User: A phenylalanine on a strand sits amid the binding site on my target, the KH-like domain of the GTPase Der from Mycobacterium bovis. How does my 94-residue minibinder meet it?

Target sequence: TRIATGPLNTWLTEVTAATPPPVRGGKQPRILFATQATARPPTFVLFTTGFLEAGYRRFLERRLRETFGFDGSPIRVNVRVRE

Starting binder: PLEDFRRIRRAAQRSLEASPEDAPEAFRELIDEFDRGAGVVRADPNLGDMHDHLKGAYRRVVNTGSDPDITEFKIIAKAAYERLQDLIAALEAQ

Computed backbone of the complex, before any changes:
Amino acid sequence: TRIATGPLNTWLTEVTAATPPPVRGGKQPRILFATQATARPPTFVLFTTGFLEAGYRRFLERRLRETFGFDGSPIRVNVRVRE
Amino acid sequence: PLEDFRRIRRAAQRSLEASPEDAPEAFRELIDEFDRGAGVVRADPNLGDMHDHLKGAYRRVVNTGSDPDITEFKIIAKAAYERLQDLIAALEAQ
């Protein structure tokens, strides 16, 4: 299953507004946008300003599965930090 | 802004369609079109962020020439293409 970038980013905005990433090292990372890189396995790339704590990554992965119906399928969530 | 978005969308499409041999030239053209349209690009936070990430990805393609770096540029270019499609559609509906 493939999720268009528009709906994915609408979801991302809502989720991060409701549950912002934890502050780390005095900085709060921002997730700037996301896209689905591959469909098999579903692989999502998050483009961010900073590192995302592992618990927060697992939270996003769980919410992504619940929202878009990937229950029982492996998915990958990769983070790319802005240089 | 509609003409700028259409021009950048065409460059993004060419980047997505480029063979590995043609990719560096096509990628540079996309960066150039984003730079040329920077005023309208910055008005959309998503396109602005995509512009920044494309520059970094392009530099890696130039430095390494690796298939993973080419693939990463195309991932961002596809996101940009889709955002531009939405922006163009919204303006055409006005």
């Amino acid at each position: 299953t493939r999720i268009a970038t528009g709906p994915l980013n609408t979801w991302l905005t809502e989720v991060t507004a409701a549950t912002p990433p934890p502050v780390r090292g005095g900085k709060q990372p921002r997730i700037l946008f996301a896209t689905q890189a591959t469909a098999r396995p579903p692989t999502f790339v998050l483009f961010t300003t900073g590192f995302l704590e592992a618990g927060y990554r697992r939270f996003l992965e769980r919410r992504l599965r619940e929202t878009f119906g990937f229950d029982g399928s492996p998915i990958r969530v990769n983070v790319r930090v802005r240089e | 802004p509609l003409e700028d978005f259409r021009r950048i969308r065409r460059a993004a499409q060419r980047s997505l369609e480029a063979s590995p041999e043609d990719a560096p030239e096509a990628f540079r053209e996309l960066i150039d079109e984003f730079d040329r349209g920077a005023g309208v690009v910055r008005a959309d936070p998503n396109l602005g962020d995509m512009h920044d990430h494309l520059k970094g990805a392009y530099r890696r393609v130039v430095n390494t020439g690796s298939d993973p770096d080419i693939t990463e540029f195309k991932i961002i270019a596809k996101a940009a293409y889709e955002r531009l499609q939405d922006l163009i559609a919204a303006l055409e509906a006005q």

Advisor: That is the target's F33, and binder residues D49, M50 and H53, all on helix 3, lie against it. From helix 4, I75, I76 and A79 rest on the target's A37, F47 and T35 respectively, while E72 pairs with target R80 and E82 hydrogen-bonds to target T5. All structures here, and all verdicts on whether binding rises, falls or holds, are computed rather than measured. Each variant is compared with the parent sequence, meaning the best design so far.

User: True or false: the D86->T variant is predicted to outperform the parent sequence.

Advisor: False, it is predicted to underperform. D86, on binder helix 4, only grazes the target's G6, and with threonine the complex cannot be modelled reliably. So faint a contact does little to explain the loss. D86 stays.

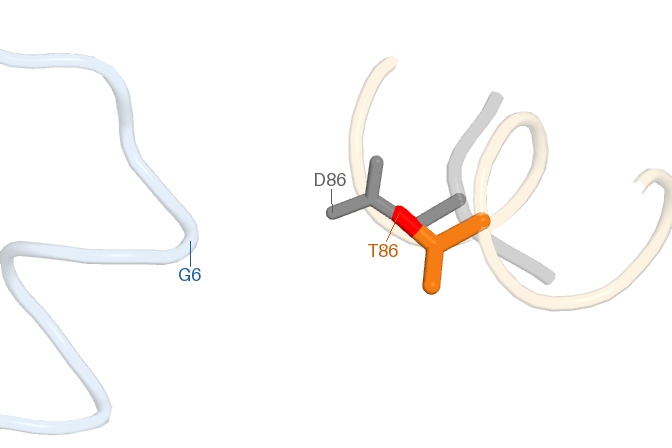
D86->T beside target G6, with the old side chain in gray, the new one in orange and the target in blue. These views use one predicted model apiece and draw its polar contacts as dashes; only those that persist from model to model count as bonds in the text.

User: Up, down or flat: how does E82->I affect predicted binding?

Advisor: Down, by a lot. E82, on binder helix 4, lies against the target's T5 and hydrogen-bonds to both its side chain and its backbone. The variant has no dependable pose, but an isoleucine side chain can make neither bond, which probably accounts for the drop.

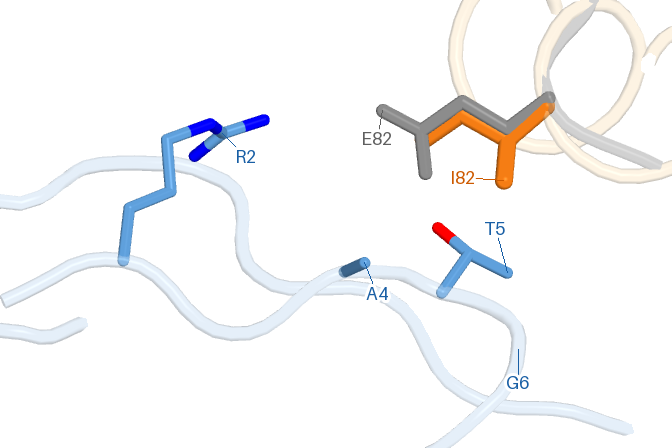
E82->I, with the variant overlaid on the parent's pose, near target R2, A4, T5 and G6.

User: Is M50->V expected to make the binder stickier?

Advisor: No, far less sticky in the prediction. M50 extends from binder helix 3 to the target's F33. Valine is shorter and branches close to the backbone, so it may fit poorly, though the variant's placement is too uncertain to show this. Methionine remains.

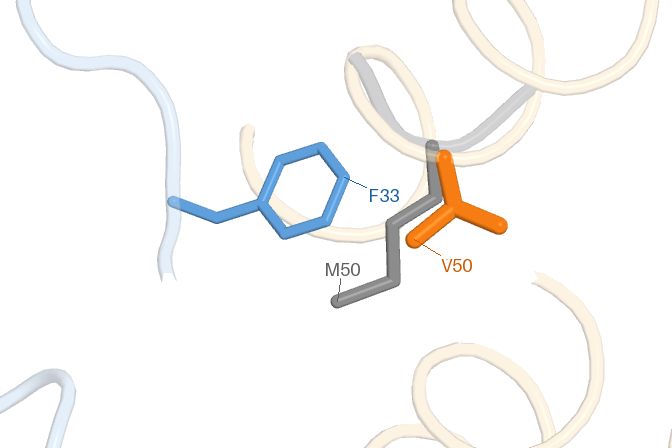
M50->V, superimposed on the parent's pose, with target F33.

User: Does N46->M render the binder less effective?

Advisor: No, it is predicted to bind far more effectively. On binder helix 3, asparagine merely brushes the target's L32, whereas methionine settles against N9 and F33. A longer, nonpolar side chain plausibly helps bury the phenylalanine ring. Elsewhere, binder I75 reaches target V45 and binder K78 hydrogen-bonds to target T35, while E72 lets go of target R80. This variant becomes the parent sequence.

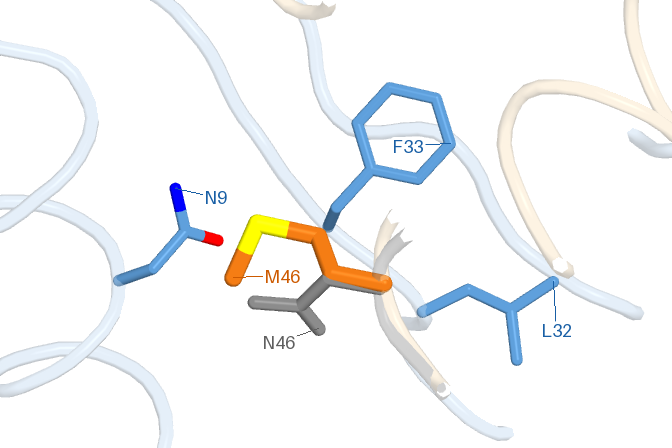
N46->M with target N9, L32 and F33.

User: True or false: D67->S would bind better than the parent sequence.

Advisor: False, the two are predicted to tie. Neither aspartate nor serine at this spot on binder helix 4 keeps in contact with the target, so the charge seems to matter little. The substitution is not kept.

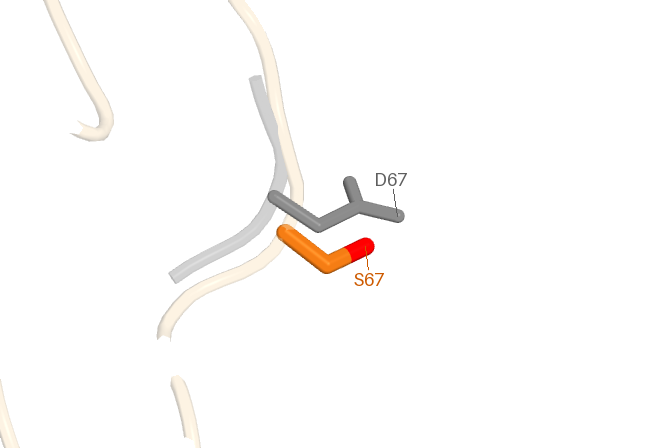
D67->S, with no target residue near enough to draw.

User: Does N63->R send binding up, send it down or leave it flat?

Advisor: Up, as computed. Position 63, on binder helix 3, has no lasting target contact with either side chain, so any effect looks indirect. Binder E72 regains its salt bridge with target R80 and I76 meets target F33, while I75 leaves target V45 and F47, and A79 leaves F33. These mixed shifts offer no clear explanation. R63 joins M46 in the parent sequence.

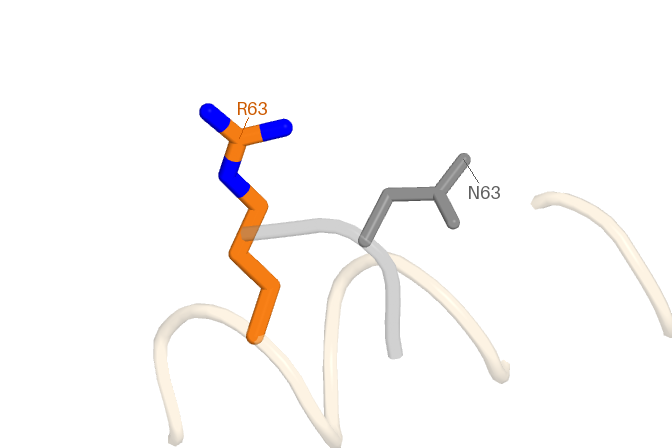
N63->R, with the earlier binder overlaid on the new pose and no target residue close enough to show.

User: Does P68->A make the binder stickier?

Advisor: No, it is modelled as about equally sticky. Proline and alanine both lack a steady target contact from this position on binder helix 4, and removing proline's backbone constraint brings no evident benefit. P68 stays.

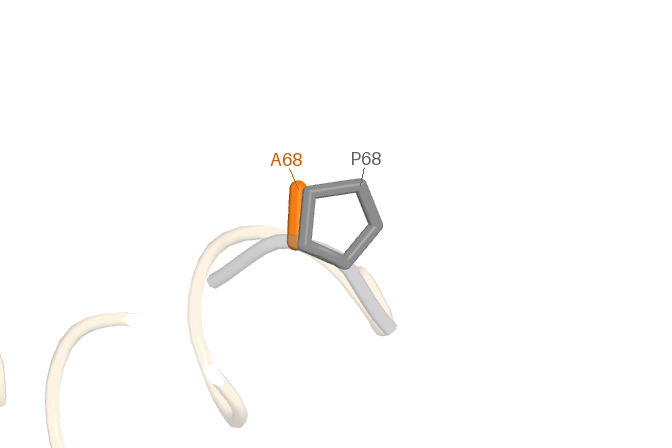
P68->A, with no target residue within drawing range.

User: Is the binder less effective with D49->K?

Advisor: Yes, its predicted binding is much weaker. D49, on binder helix 3, lies against the target's L32 and F33. Lysine keeps only L32, and the binder's M46 also loses F33. Uncovering that ring is a likely cost, and a positive charge may be unwelcome near the target's R82. Aspartate is retained.

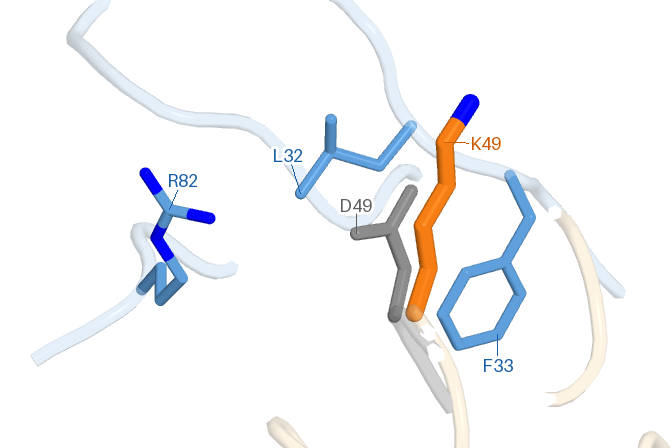
D49->K with target L32, F33 and R82.

User: True or false: E72->G would beat the parent sequence at binding.

Advisor: False, the prediction is a tie. Glycine removes the packing and the salt bridge between this helix 4 position and the target's R80, while binder I75 picks up target F47. Either that compensates or the salt bridge is worth little, as is common for charge pairs exposed to water. The parent sequence stands.

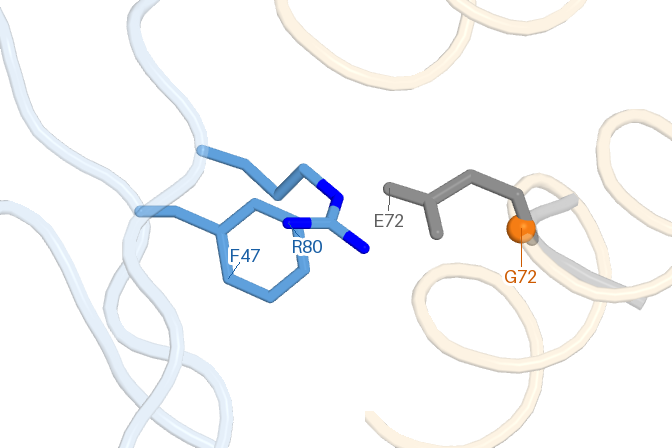
E72->G with target F47 and R80.

User: Up, down or flat for E82->M?

Advisor: Sharply down in the prediction. Methionine only skims the target's T5, and glutamate's hydrogen bonds are gone. Since a flexible nonpolar side chain fails here as the branched isoleucine does, the binder probably needs the polar end of E82, which it keeps.

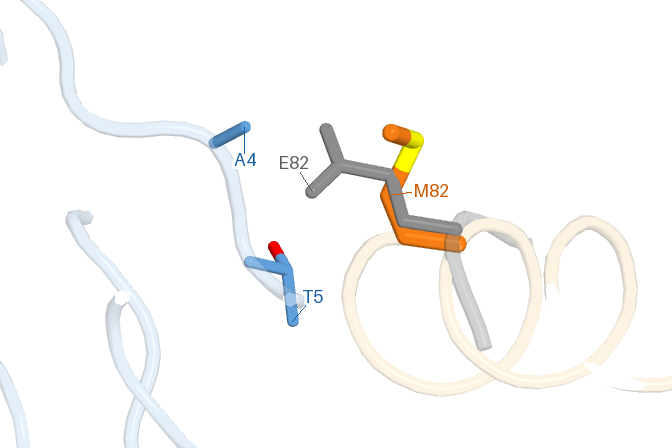
E82->M with target A4 and T5.

User: Would M50->F give a stickier binder?

Advisor: No, it is expected to be much less sticky. Phenylalanine touches the target's F33 just as methionine does, but the binder's M46 and I76 both lose their hold on that residue. The rigid ring may be crowding its neighbours away, and the substitution is dropped.

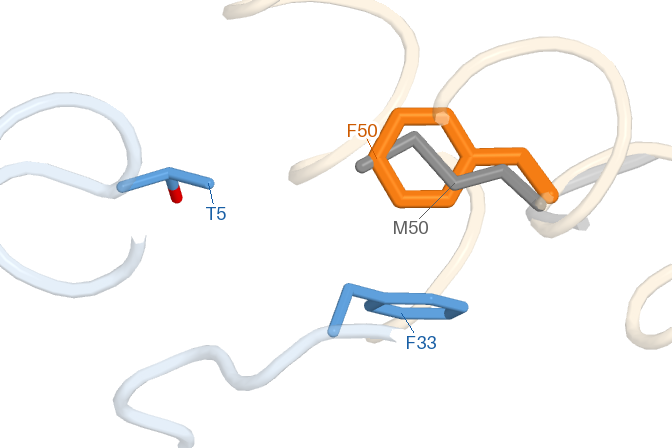
M50->F with target T5 and F33.

User: Does H53->F make the binder less effective against the target?

Advisor: No, far more effective, by prediction. Histidine on binder helix 3 already touches the target's F33, F47 and R82. Phenylalanine keeps these and adds L32, R80 and V81. A wholly nonpolar ring likely suits this patch of hydrophobic side chains and arginine stems better than a polar one. Binder D49 also gains a salt bridge with target R82, though I76 slips off F33. F53 is carried forward in the parent sequence.

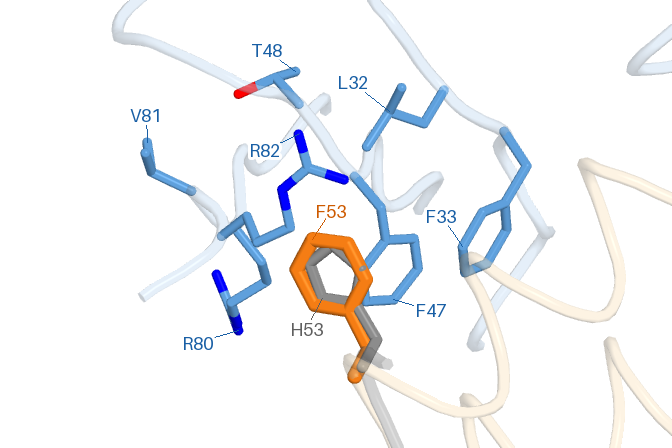
H53->F among target L32, F33, F47, T48, R80, V81 and R82.

User: True or false: the E72->L variant would outperform this parent sequence.

Advisor: False, their computed binding is about level. Leucine gives up the salt bridge but still leans on the target's R80 and also reaches F47, while binder F53 loses touch with R80. Together with the glycine result, this suggests a tolerant position. E72 stays.

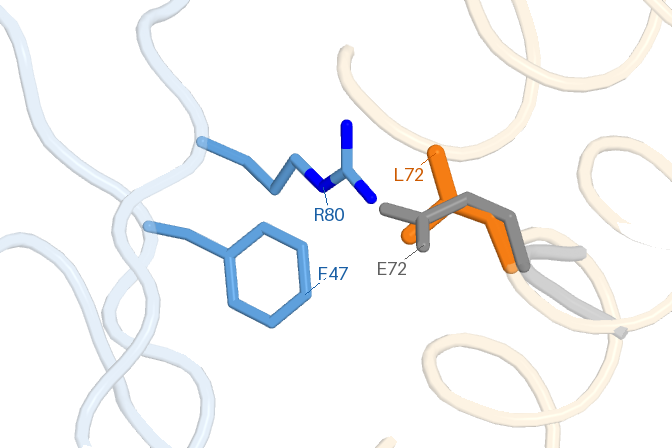
E72->L with target F47 and R80.

User: Which way does binding go with M50->Y: up, down or flat?

Advisor: Down, with a large predicted loss. Tyrosine maintains the contact with target F33, but binder M46 loses that ring, F53 loses target V81, and K78 loses its hydrogen bond to target T35. As with phenylalanine, extra bulk seems to disturb the surrounding interface.

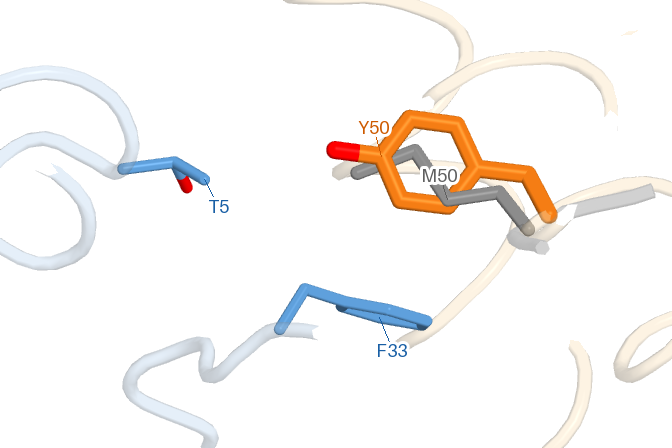
M50->Y with target T5 and F33.

User: With M46, F53 and R63 in place, does M50->V make the binder stickier?

Advisor: No, it is predicted to be less sticky, though the drop is milder than in the starting binder. Valine does touch the target's F33, but binder M46 parts from target N9. A salt bridge from binder D52 to target R82, and I75 contacts with target V45 and F47, do not make up the difference. Methionine stays, its slender, flexible chain apparently fitting better than either a short branch or a ring.

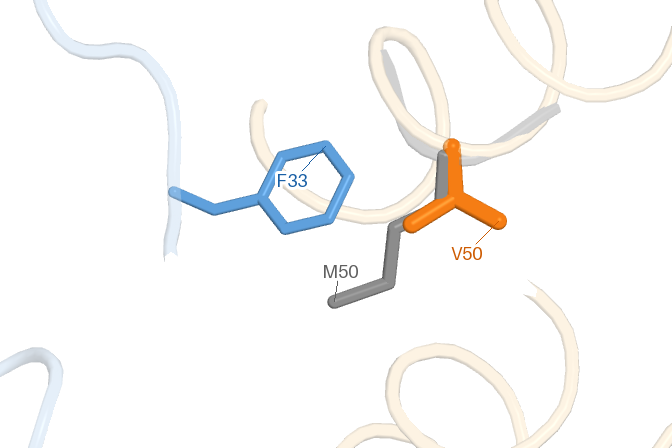
M50->V next to target F33.

User: Does K78->H leave the binder less effective?

Advisor: No, it is modelled as equally effective. K78, on binder helix 4, hydrogen-bonds to the target's T35 and the backbone of Q36, but sits near the positive charge of target R2. Histidine makes only glancing contact with T35. Lost bonds and relieved repulsion may cancel out, and the parent sequence is unchanged.

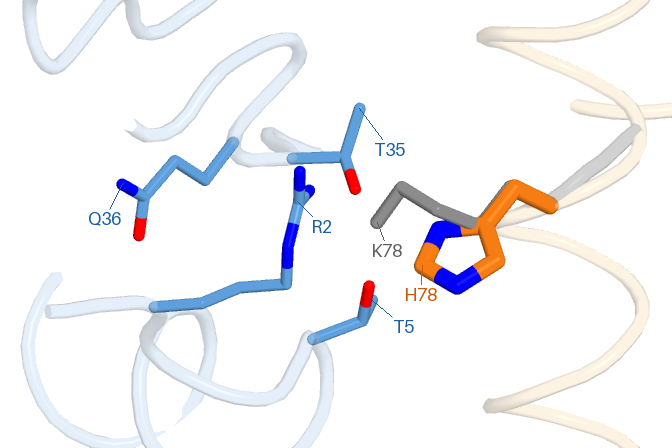
K78->H with target R2, T5, T35 and Q36.

User: True or false: K78->L would bind the target better than the parent sequence does.

Advisor: False, a tie is expected. Leucine forfeits lysine's hydrogen bonds and rests against the target's R2, which now forms a salt bridge with binder E82. Binder I75 and A79 also reach target V45 and F33 respectively. It looks like an even trade, so K78 remains.

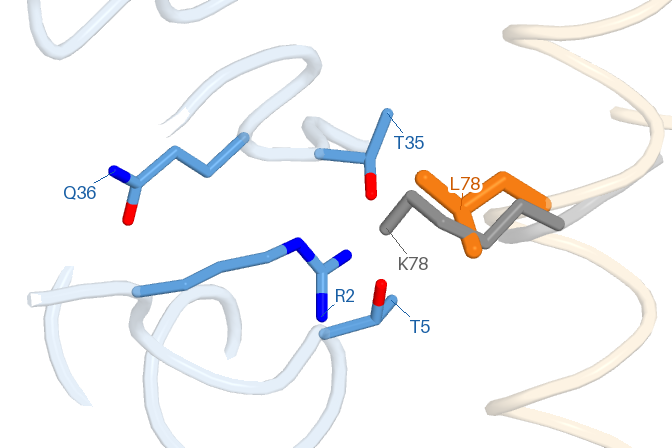
K78->L with target R2, T5, T35 and Q36.

User: Which design is best overall, and what does this target want from a binder?

Advisor: The best is N46->M + H53->F + N63->R, which is predicted to bind far better than the start and has a confidently modelled interface.

Its sequence is: PLEDFRRIRRAAQRSLEASPEDAPEAFRELIDEFDRGAGVVRADPMLGDMHDFLKGAYRRVVRTGSDPDITEFKIIAKAAYERLQDLIAALEAQ

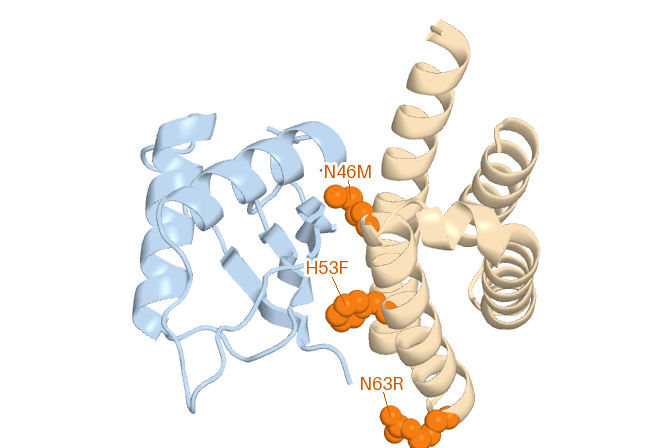
The whole final complex, with the target in pale blue, the binder in pale orange and the side chains that differ from the start as orange spheres.

The predictions favor close nonpolar packing around the target's F33 and F47. On binder helix 3, that means methionine at 46 and 50 and phenylalanine at 53, with aspartate at 49 both touching F33 and pairing with target R82. On helix 4, they favor glutamate at 82 to hydrogen-bond with target T5. They also prefer the binder's R63 and D86, for reasons the contacts leave unclear. Binder I75, I76 and A79 add packing, and R59 and R60 pair with target E83, but no variant tests them.

The changes to avoid are valine or an aromatic ring at binder position 50, lysine at 49, a nonpolar side chain at 82 and threonine at 86. Positions 67, 68, 72 and 78 accept the substitutions tried with little predicted effect, even though the last two make polar contacts with the target.